# Interface edits in a minibinder against the transcriptional regulator MraZ

A phenylalanine on a helix near the C-terminus of MraZ, a transcriptional regulator from Eubacteriales, stands out in this binding site. In the starting model, it is ringed by side chains from the first and fourth helices of a 71-residue minibinder.

Target sequence: MFIGTYNNSIDVKNRMIVPSKYRDRLGKECILTKGIDRCLYIYDINDWENLLEKIDKLPESDPKVRAFVRHICGNAVSCGFDKQGRIIIPAELKEYAQIDKDLVTIGAMRKIEVWAKEQWNAPDNENRMDTEEFNQTLAAYNF

Starting binder sequence: SKEERKERLRAVLAKFFGEEFADRFMEALERGDRKEIRQLFAQLIKEKDLSKRQLMDFLELKDVVKERISQ

Predicted starting complex, target first:
Amino acid sequence: MFIGTYNNSIDVKNRMIVPSKYRDRLGKECILTKGIDRCLYIYDINDWENLLEKIDKLPESDPKVRAFVRHICGNAVSCGFDKQGRIIIPAELKEYAQIDKDLVTIGAMRKIEVWAKEQWNAPDNENRMDTEEFNQTLAAYNF
Amino acid sequence: SKEERKERLRAVLAKFFGEEFADRFMEALERGDRKEIRQLFAQLIKEKDLSKRQLMDFLELKDVVKERISQ
Repeated sequence: MFIGTYNNSIDVKNRMIVPSKYRDRLGKECILTKGIDRCLYIYDINDWENLLEKIDKLPESDPKVRAFVRHICGNAVSCGFDKQGRIIIPAELKEYAQIDKDLVTIGAMRKIEVWAKEQWNAPDNENRMDTEEFNQTLAAYNF
Repeated sequence: SKEERKERLRAVLAKFFGEEFADRFMEALERGDRKEIRQLFAQLIKEKDLSKRQLMDFLELKDVVKERISQ
């Protein structure tokens, strides 16, 4: 599982360093896509495939399911790492997440979240706090 | 404590998916009633206008339940 919080930045060529502790689990490549909030998600290949299996079981006839699939799957790209452990963030994803320079990278169990620092620090980002509370509560409960 | 974790889980489920779902889920979970849990999941998707965030949270809940209850 991915955990922790890291501060980093995007360079002039739209590249960001993925923390080395995360790269050990990610392997040679990862999947980058839009987050539910104005952020990005990074998945290792196995967690991505597990997500796809769960999504495949949702009713495709439901418009909210189709919108969800287009958002998560339709915007996904495969990323390799360069020699310094960097990935390139495509312009459309950078614009969606409102990324300028400074980033916050957060381990969120089965995925990594990448936030523009200004968005992460926004005083009214209640949805981020709610999602974090949900995940922490599930992780702490022993079913 | 186990009671504290149980009450916190119920409260979070109620916040995200509603009080009725939370109460029924916690009761089914305590009985180990996998059939009722599957029915509750199906009903939630069918009957509620879940946001993209709620769908993501639902998928996480479903995955955790599957891992912990063994089928």

That residue, target Phe134, meets binder Val12, Leu13, Phe16, Phe17 and Asp57. Binder helix 4 also crosses a nonpolar surface formed by target Ile36, Leu58 and Phe68, and passes target Lys54, Lys57 and Arg110. All structures and effects described here are computed, and none has been confirmed by experiment. Each candidate is built on the current lead, initially the starting design, and compared with it.

## Candidate 1: D57N and K66E

Together, D57N and K66E give a predicted gain. In binder helix 4, Lys66 lies near the like charge of target Lys57, whereas Glu66 forms a salt bridge with target Lys54. Binder Asn57 keeps the aspartate's contact with target Phe134 without holding a charge against the ring. Either edit could account for the gain, and both are carried forward.

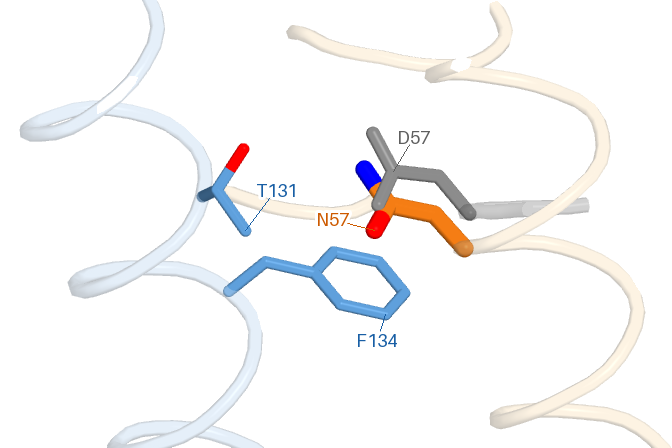
D57N beside target Thr131 and Phe134, with the old side chain in gray, the new one in orange and target residues in blue. These views use one predicted model apiece and draw its polar contacts as dashes; the description keeps to bonds found in a majority of the models.

## Candidate 2: I45P and E67D

Computed binding goes down with I45P and E67D. Binder Pro45, in helix 3, still meets target Leu58 and Pro59, and Asp67, in helix 4, keeps the salt bridge to target Arg110. However, the binder shifts, rearranging its helix 1 contacts around target Thr137 and Tyr141. Proline may distort helix 3, although the pair does not isolate it.

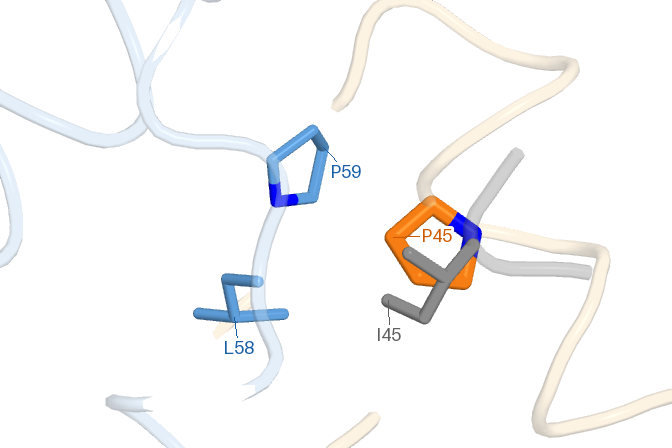
I45P with target Leu58 and Pro59.

## Candidate 3: M56Q and E60T

The combination of M56Q and E60T is predicted to be deleterious. Binder Met56 extends from helix 4 among target Ile36, Tyr41, Phe68 and Ile72; glutamine loses Tyr41 and Ile72 and reaches target Lys111. Binder position 60 trades its salt bridge with that lysine for contact with target Met109. A polar amide in a nonpolar pocket is a plausible cause of the loss.

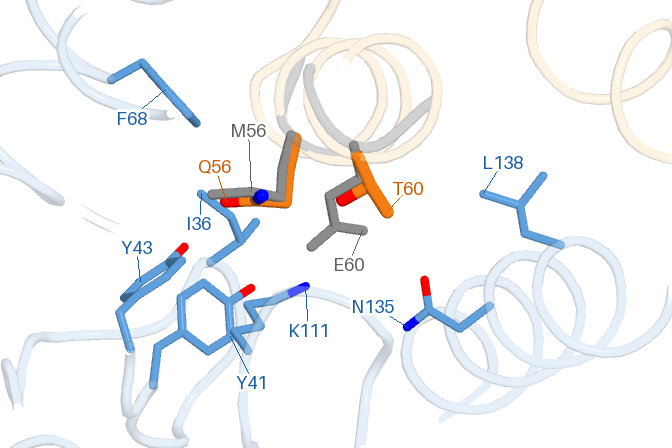
M56Q and E60T among target Ile36, Tyr41, Tyr43, Phe68, Lys111, Asn135 and Leu138.

## Candidate 4: L9F

With L9F alone, the modelled interaction gets weaker. Binder Leu9, in helix 1, rests against target Thr137, Tyr141 and Phe143. Phenylalanine keeps these neighbors and adds target Leu138, but binder Arg5 and Arg8 lose their contacts with target Tyr141 and Thr137. The larger ring may wedge the start of the helix away.

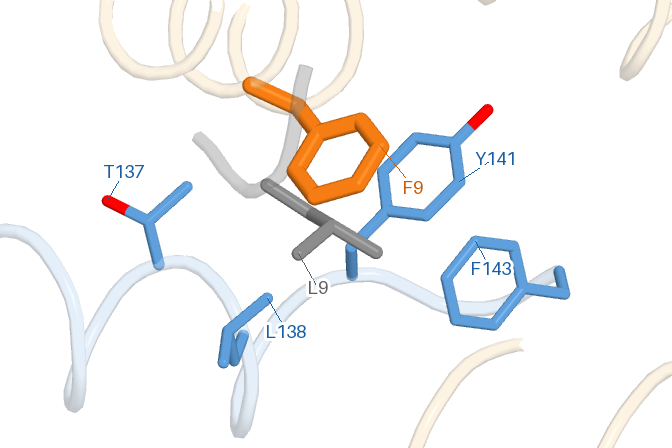
L9F with target Thr137, Leu138, Tyr141 and Phe143.

## Candidate 5: R24K and K52M

R24K with K52M is predicted to be neutral. Binder position 24, in helix 2, has no persistent target contact as either residue. In helix 4, Met52 keeps the lysine's contacts with target Ile36 and Phe68 and adds Ala67 and His71. Nearby, binder Asp49 loses its salt bridge to target Lys64, which gains backbone hydrogen bonds with the binder instead.

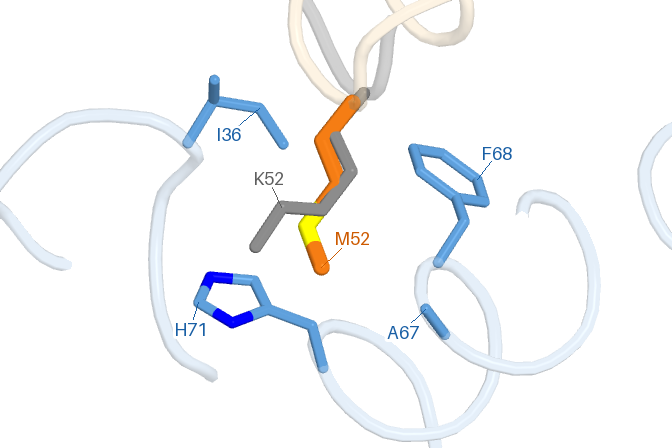
K52M with target Ile36, Ala67, Phe68 and His71.

## Candidate 6: K52M

On its own, K52M leaves computed binding about level. The wider methionine contact and the rearrangement around target Lys64 both recur, so neither requires R24K. These changes may offset each other, and the current lead keeps Lys52.

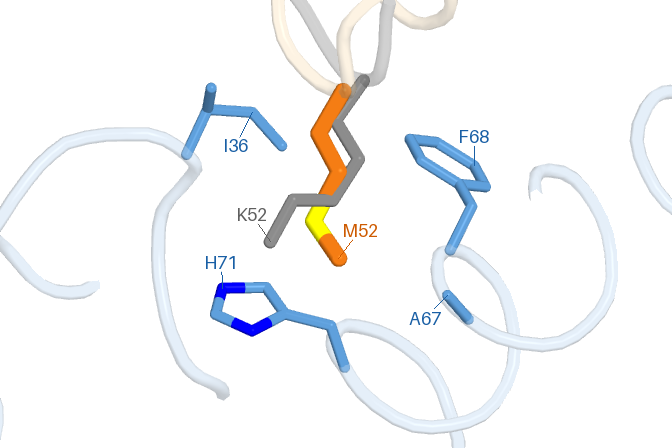
Target Ile36, Ala67, Phe68 and His71 around the K52M edit.

## Candidate 7: L40V and K62V

The modelled interaction is essentially unchanged by L40V and K62V. Binder position 40, in helix 3, makes no lasting contact before or after. In helix 4, Val62 sits against target Lys54, which the lysine only grazes, while binder Asp63 loses its salt bridge to target Arg110. Neither edit is kept.

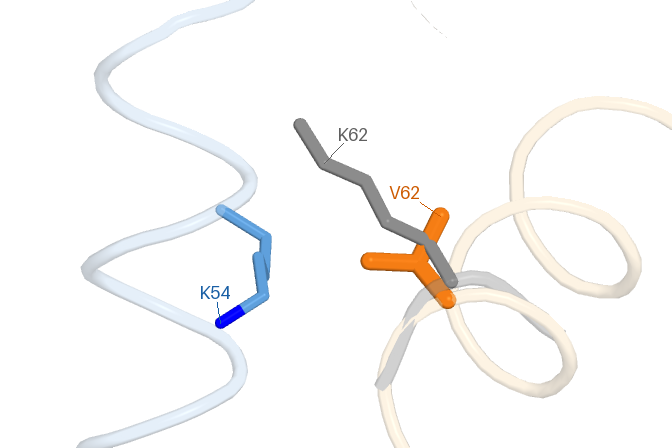
K62V beside target Lys54.

## Candidate 8: R5L and K62V

Pairing R5L with K62V produces a predicted loss. In the current lead, Arg5 of helix 1 lies against target Tyr141, but the variant cannot be placed reliably, so its contacts are unknown. Because K62V is tolerated in the previous candidate, suspicion falls on R5L. Leucine may be a poor substitute for arginine's long, flat-ended side chain beside an aromatic ring.

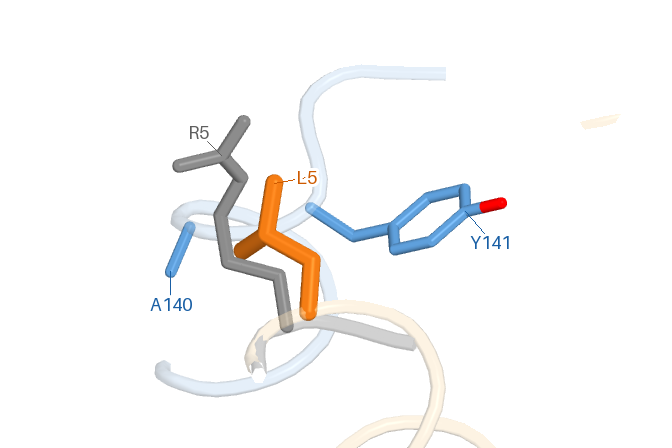
R5L near target Ala140 and Tyr141, with the variant laid onto the current lead's pose.

## Candidate 9: R5L and I45P

When R5L accompanies I45P, computed binding goes down. The original side chains meet separate patches, binder Arg5 at target Tyr141 and binder Ile45 at target Leu58 and Pro59. The variant's placement is too uncertain for contacts to explain the result. Each edit also appears in an earlier losing pair, which suggests, without proving, that both are unfavorable.

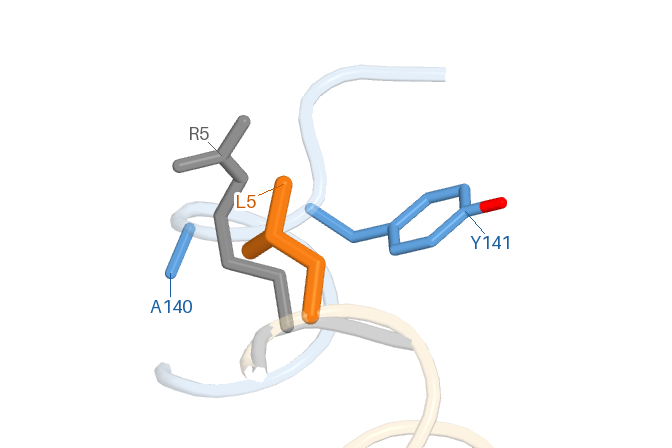
R5L with target Ala140 and Tyr141, after superposing this variant on the current lead's pose.

## Candidate 10: I45V and V64A

I45V and V64A bring no appreciable predicted change. Binder Val45 still reaches target Leu58 and Pro59, and binder Ala64, in helix 4, still touches target Phe143. Both positions appear to accept a smaller nonpolar side chain, but the current lead stays as it is.

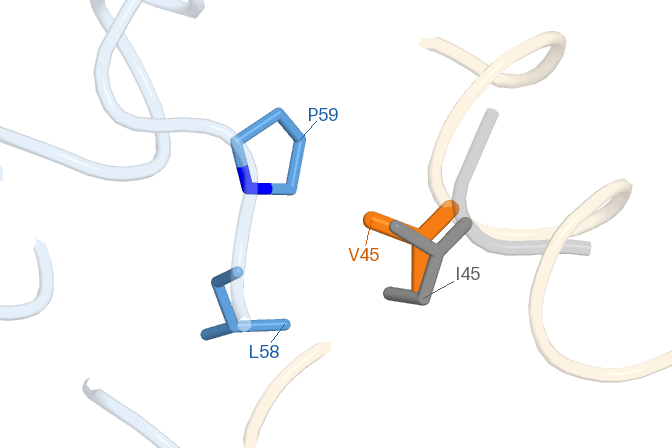
I45V with target Leu58 and Pro59.

## Candidate 11: D49S and R68A

The modelled interaction gets stronger with D49S and R68A. Binder Asp49, in the loop before helix 4, forms a salt bridge with target Lys64 but also sits near the negative charge of target Asp62. Serine gives up the bridge and hydrogen-bonds to Asp62, plausibly turning repulsion into attraction. Binder Ala68, late in helix 4, stays against target Phe143 while losing the arginine's hydrogen bond to that residue's backbone. The contributions are not separated, and both edits join the current lead.

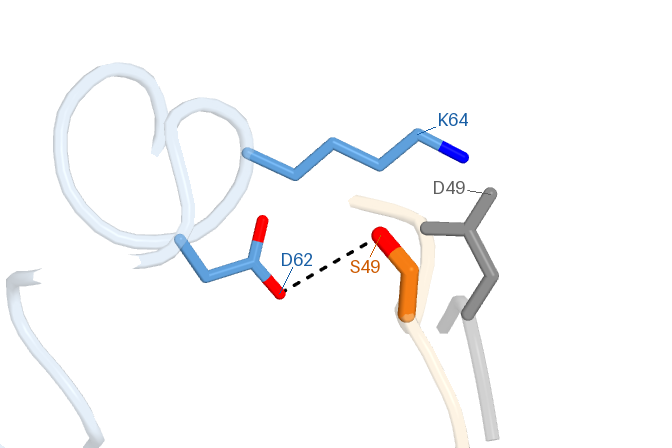
D49S with target Asp62 and Lys64.

## Candidate 12: V12I and K52P

V12I and K52P cause a large predicted loss. Binder Val12, in helix 1, fits against target Glu133, Phe134 and Thr137, whereas isoleucine retains only Glu133. Binder Lys52 lies along target Phe68 and His71, whereas proline merely brushes target Ile36 and Phe68. Extra bulk at position 12 and lost reach or backbone strain at position 52 could each contribute.

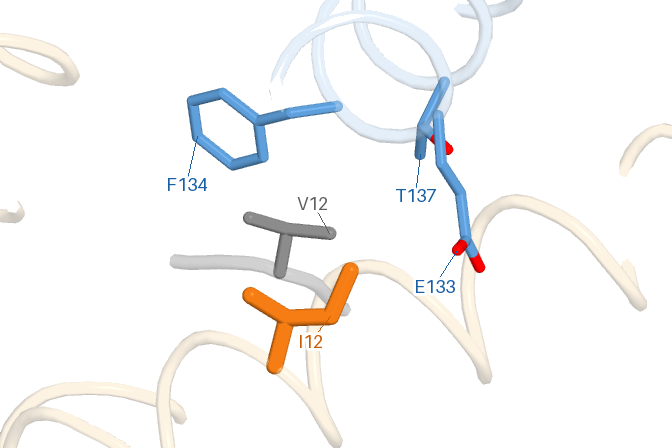
V12I with target Glu133, Phe134 and Thr137.

## Candidate 13: K52M and E60T

Combining K52M with E60T is predicted to be beneficial. Binder Met52 keeps target Phe68 and His71 as neighbors and adds Ile36. Binder Thr60 gives up the salt bridge to target Lys111 and only skims target Met109, Asn135 and Leu138, while binder Asp63 gains a bridge to target Lys54.

K52M alone is neutral in an earlier background, so the gain may come from E60T, the pairing or the intervening edits. The result also points to M56Q as the likelier liability in candidate 3. Met52 and Thr60 are carried forward.

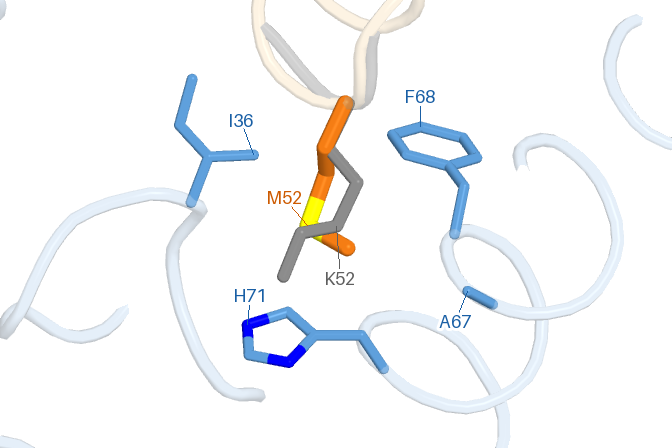
K52M against target Ile36, Ala67, Phe68 and His71.

## Candidate 14: K2D and E67D

Computed binding holds steady with K2D and E67D. Binder position 2, early in helix 1, has no consistent target partner with either charge. Binder Asp67 preserves the salt bridge to target Arg110, so either acid seems to serve, which adds to the case against proline in candidate 2.

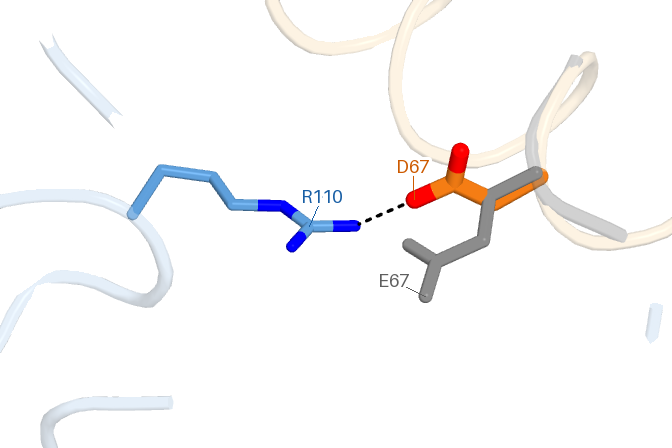
E67D beside target Arg110.

## Candidate 15: F16Y and D63N

The edits F16Y and D63N are predicted to be neutral as a pair. Binder Tyr16, in helix 1, stays against target Phe134 and adds a hydrogen bond to the backbone of target Asp130. Binder Asn63 still touches target Lys54 but loses the salt bridges to it and to target Arg110. The effects may cancel, or both may be small.

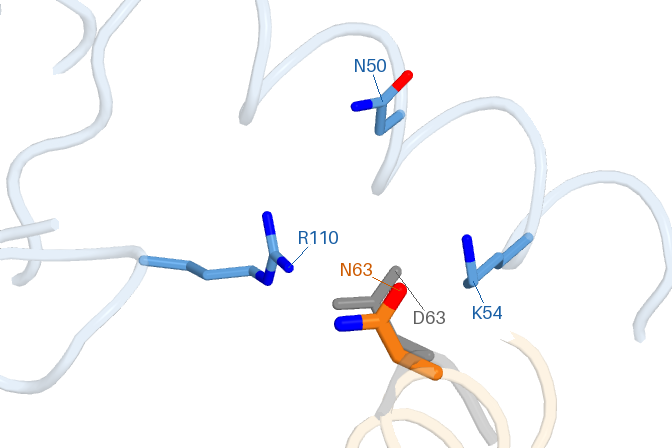
D63N with target Asn50, Lys54 and Arg110.

## Candidate 16: R53Y and L55F

With R53Y and L55F, both in helix 4, the modelled interaction gets much weaker. Binder Tyr53 still hydrogen-bonds to target Asn127 and Thr131 but cannot replace the arginine's salt bridge to target Asp37. Binder Phe55 keeps target Leu58 and Phe68 as neighbors but loses Val65, and the bond from binder Ser49 to target Asp62 disappears. The missing charge, crowding by the new rings, or both may be responsible.

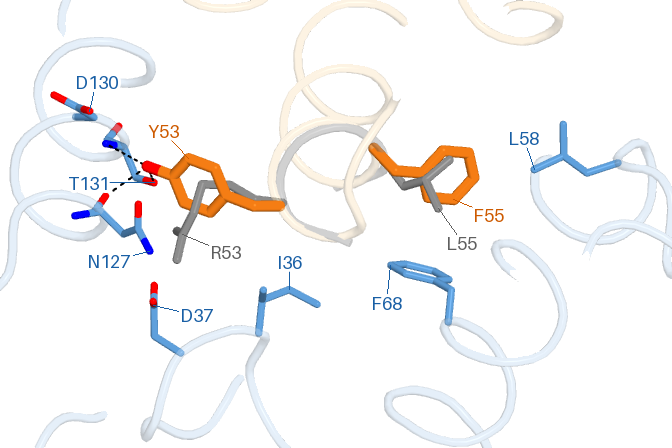
R53Y and L55F among target Ile36, Asp37, Leu58, Phe68, Asn127, Asp130 and Thr131.

## Candidate 17: N57Q

The single edit N57Q makes computed binding go up. Binder Gln57 remains against target Phe134 and now hydrogen-bonds to target Asn135, probably because the extra methylene brings its amide within reach. The gain comes despite the loss of the bridge between binder Asp63 and target Lys54, and the edit is kept.

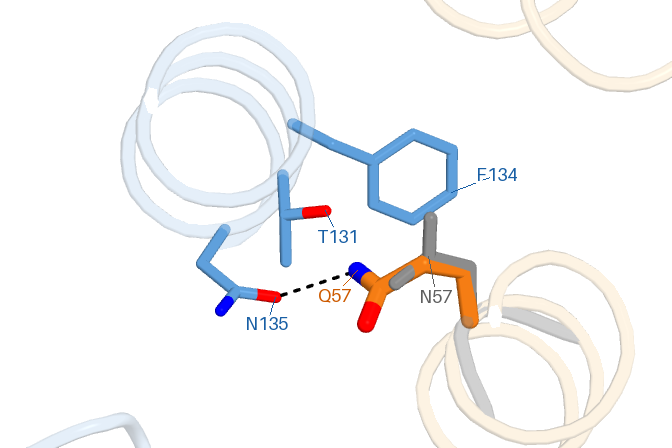
N57Q with target Thr131, Phe134 and Asn135.

## The design with D49S, K52M, D57Q, E60T, K66E and R68A

Candidate 17 is the best design overall, with a large predicted gain over the start and a confidently modelled interface.

Final binder sequence: SKEERKERLRAVLAKFFGEEFADRFMEALERGDRKEIRQLFAQLIKEKSLSMRQLMQFLTLKDVVEEAISQ

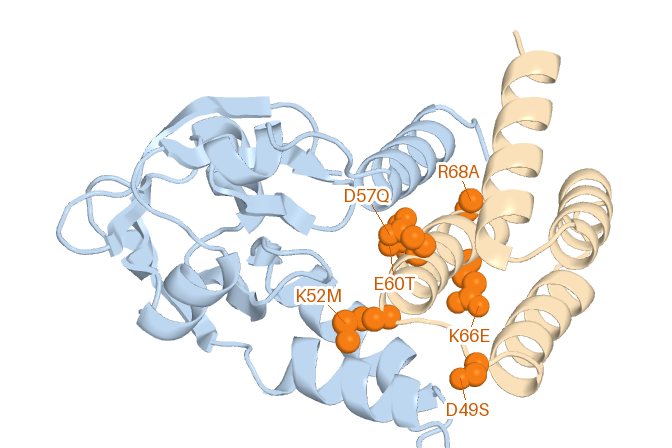
The whole final complex, with the target in pale blue, the binder in pale orange and side chains that differ from the start as orange spheres.

## What the predictions favor against MraZ

The predictions favor nonpolar side chains on two target surfaces. Binder Leu9, Val12, Leu13, Phe16, Phe17 and Leu61 cover the target stretch around Phe134 and on to Phe143, with binder Arg5 beside target Tyr141. Binder Ile45, Met52, Leu55, Met56 and Leu59 cover the surface around target Ile36, Leu58 and Phe68.

Around these surfaces, the favored polar residues complement their neighbors. Glutamine at binder position 57, reaching target Asn135, is the only gain traced to a single edit. Paired edits support binder Ser49 beside target Asp62, binder Arg53 beside target Asp37, and an acid at binder position 66 facing target Lys54. Binder acids at 63 and 67 meet target Arg110, although the charge at 63 appears dispensable alongside F16Y.

The predictions disfavor phenylalanine at binder position 9. With less certainty, because the edits come in pairs, they also disfavor added bulk at 12 and 55, proline at 45 and 52, a polar residue at 56, and replacement of Arg5 or Arg53.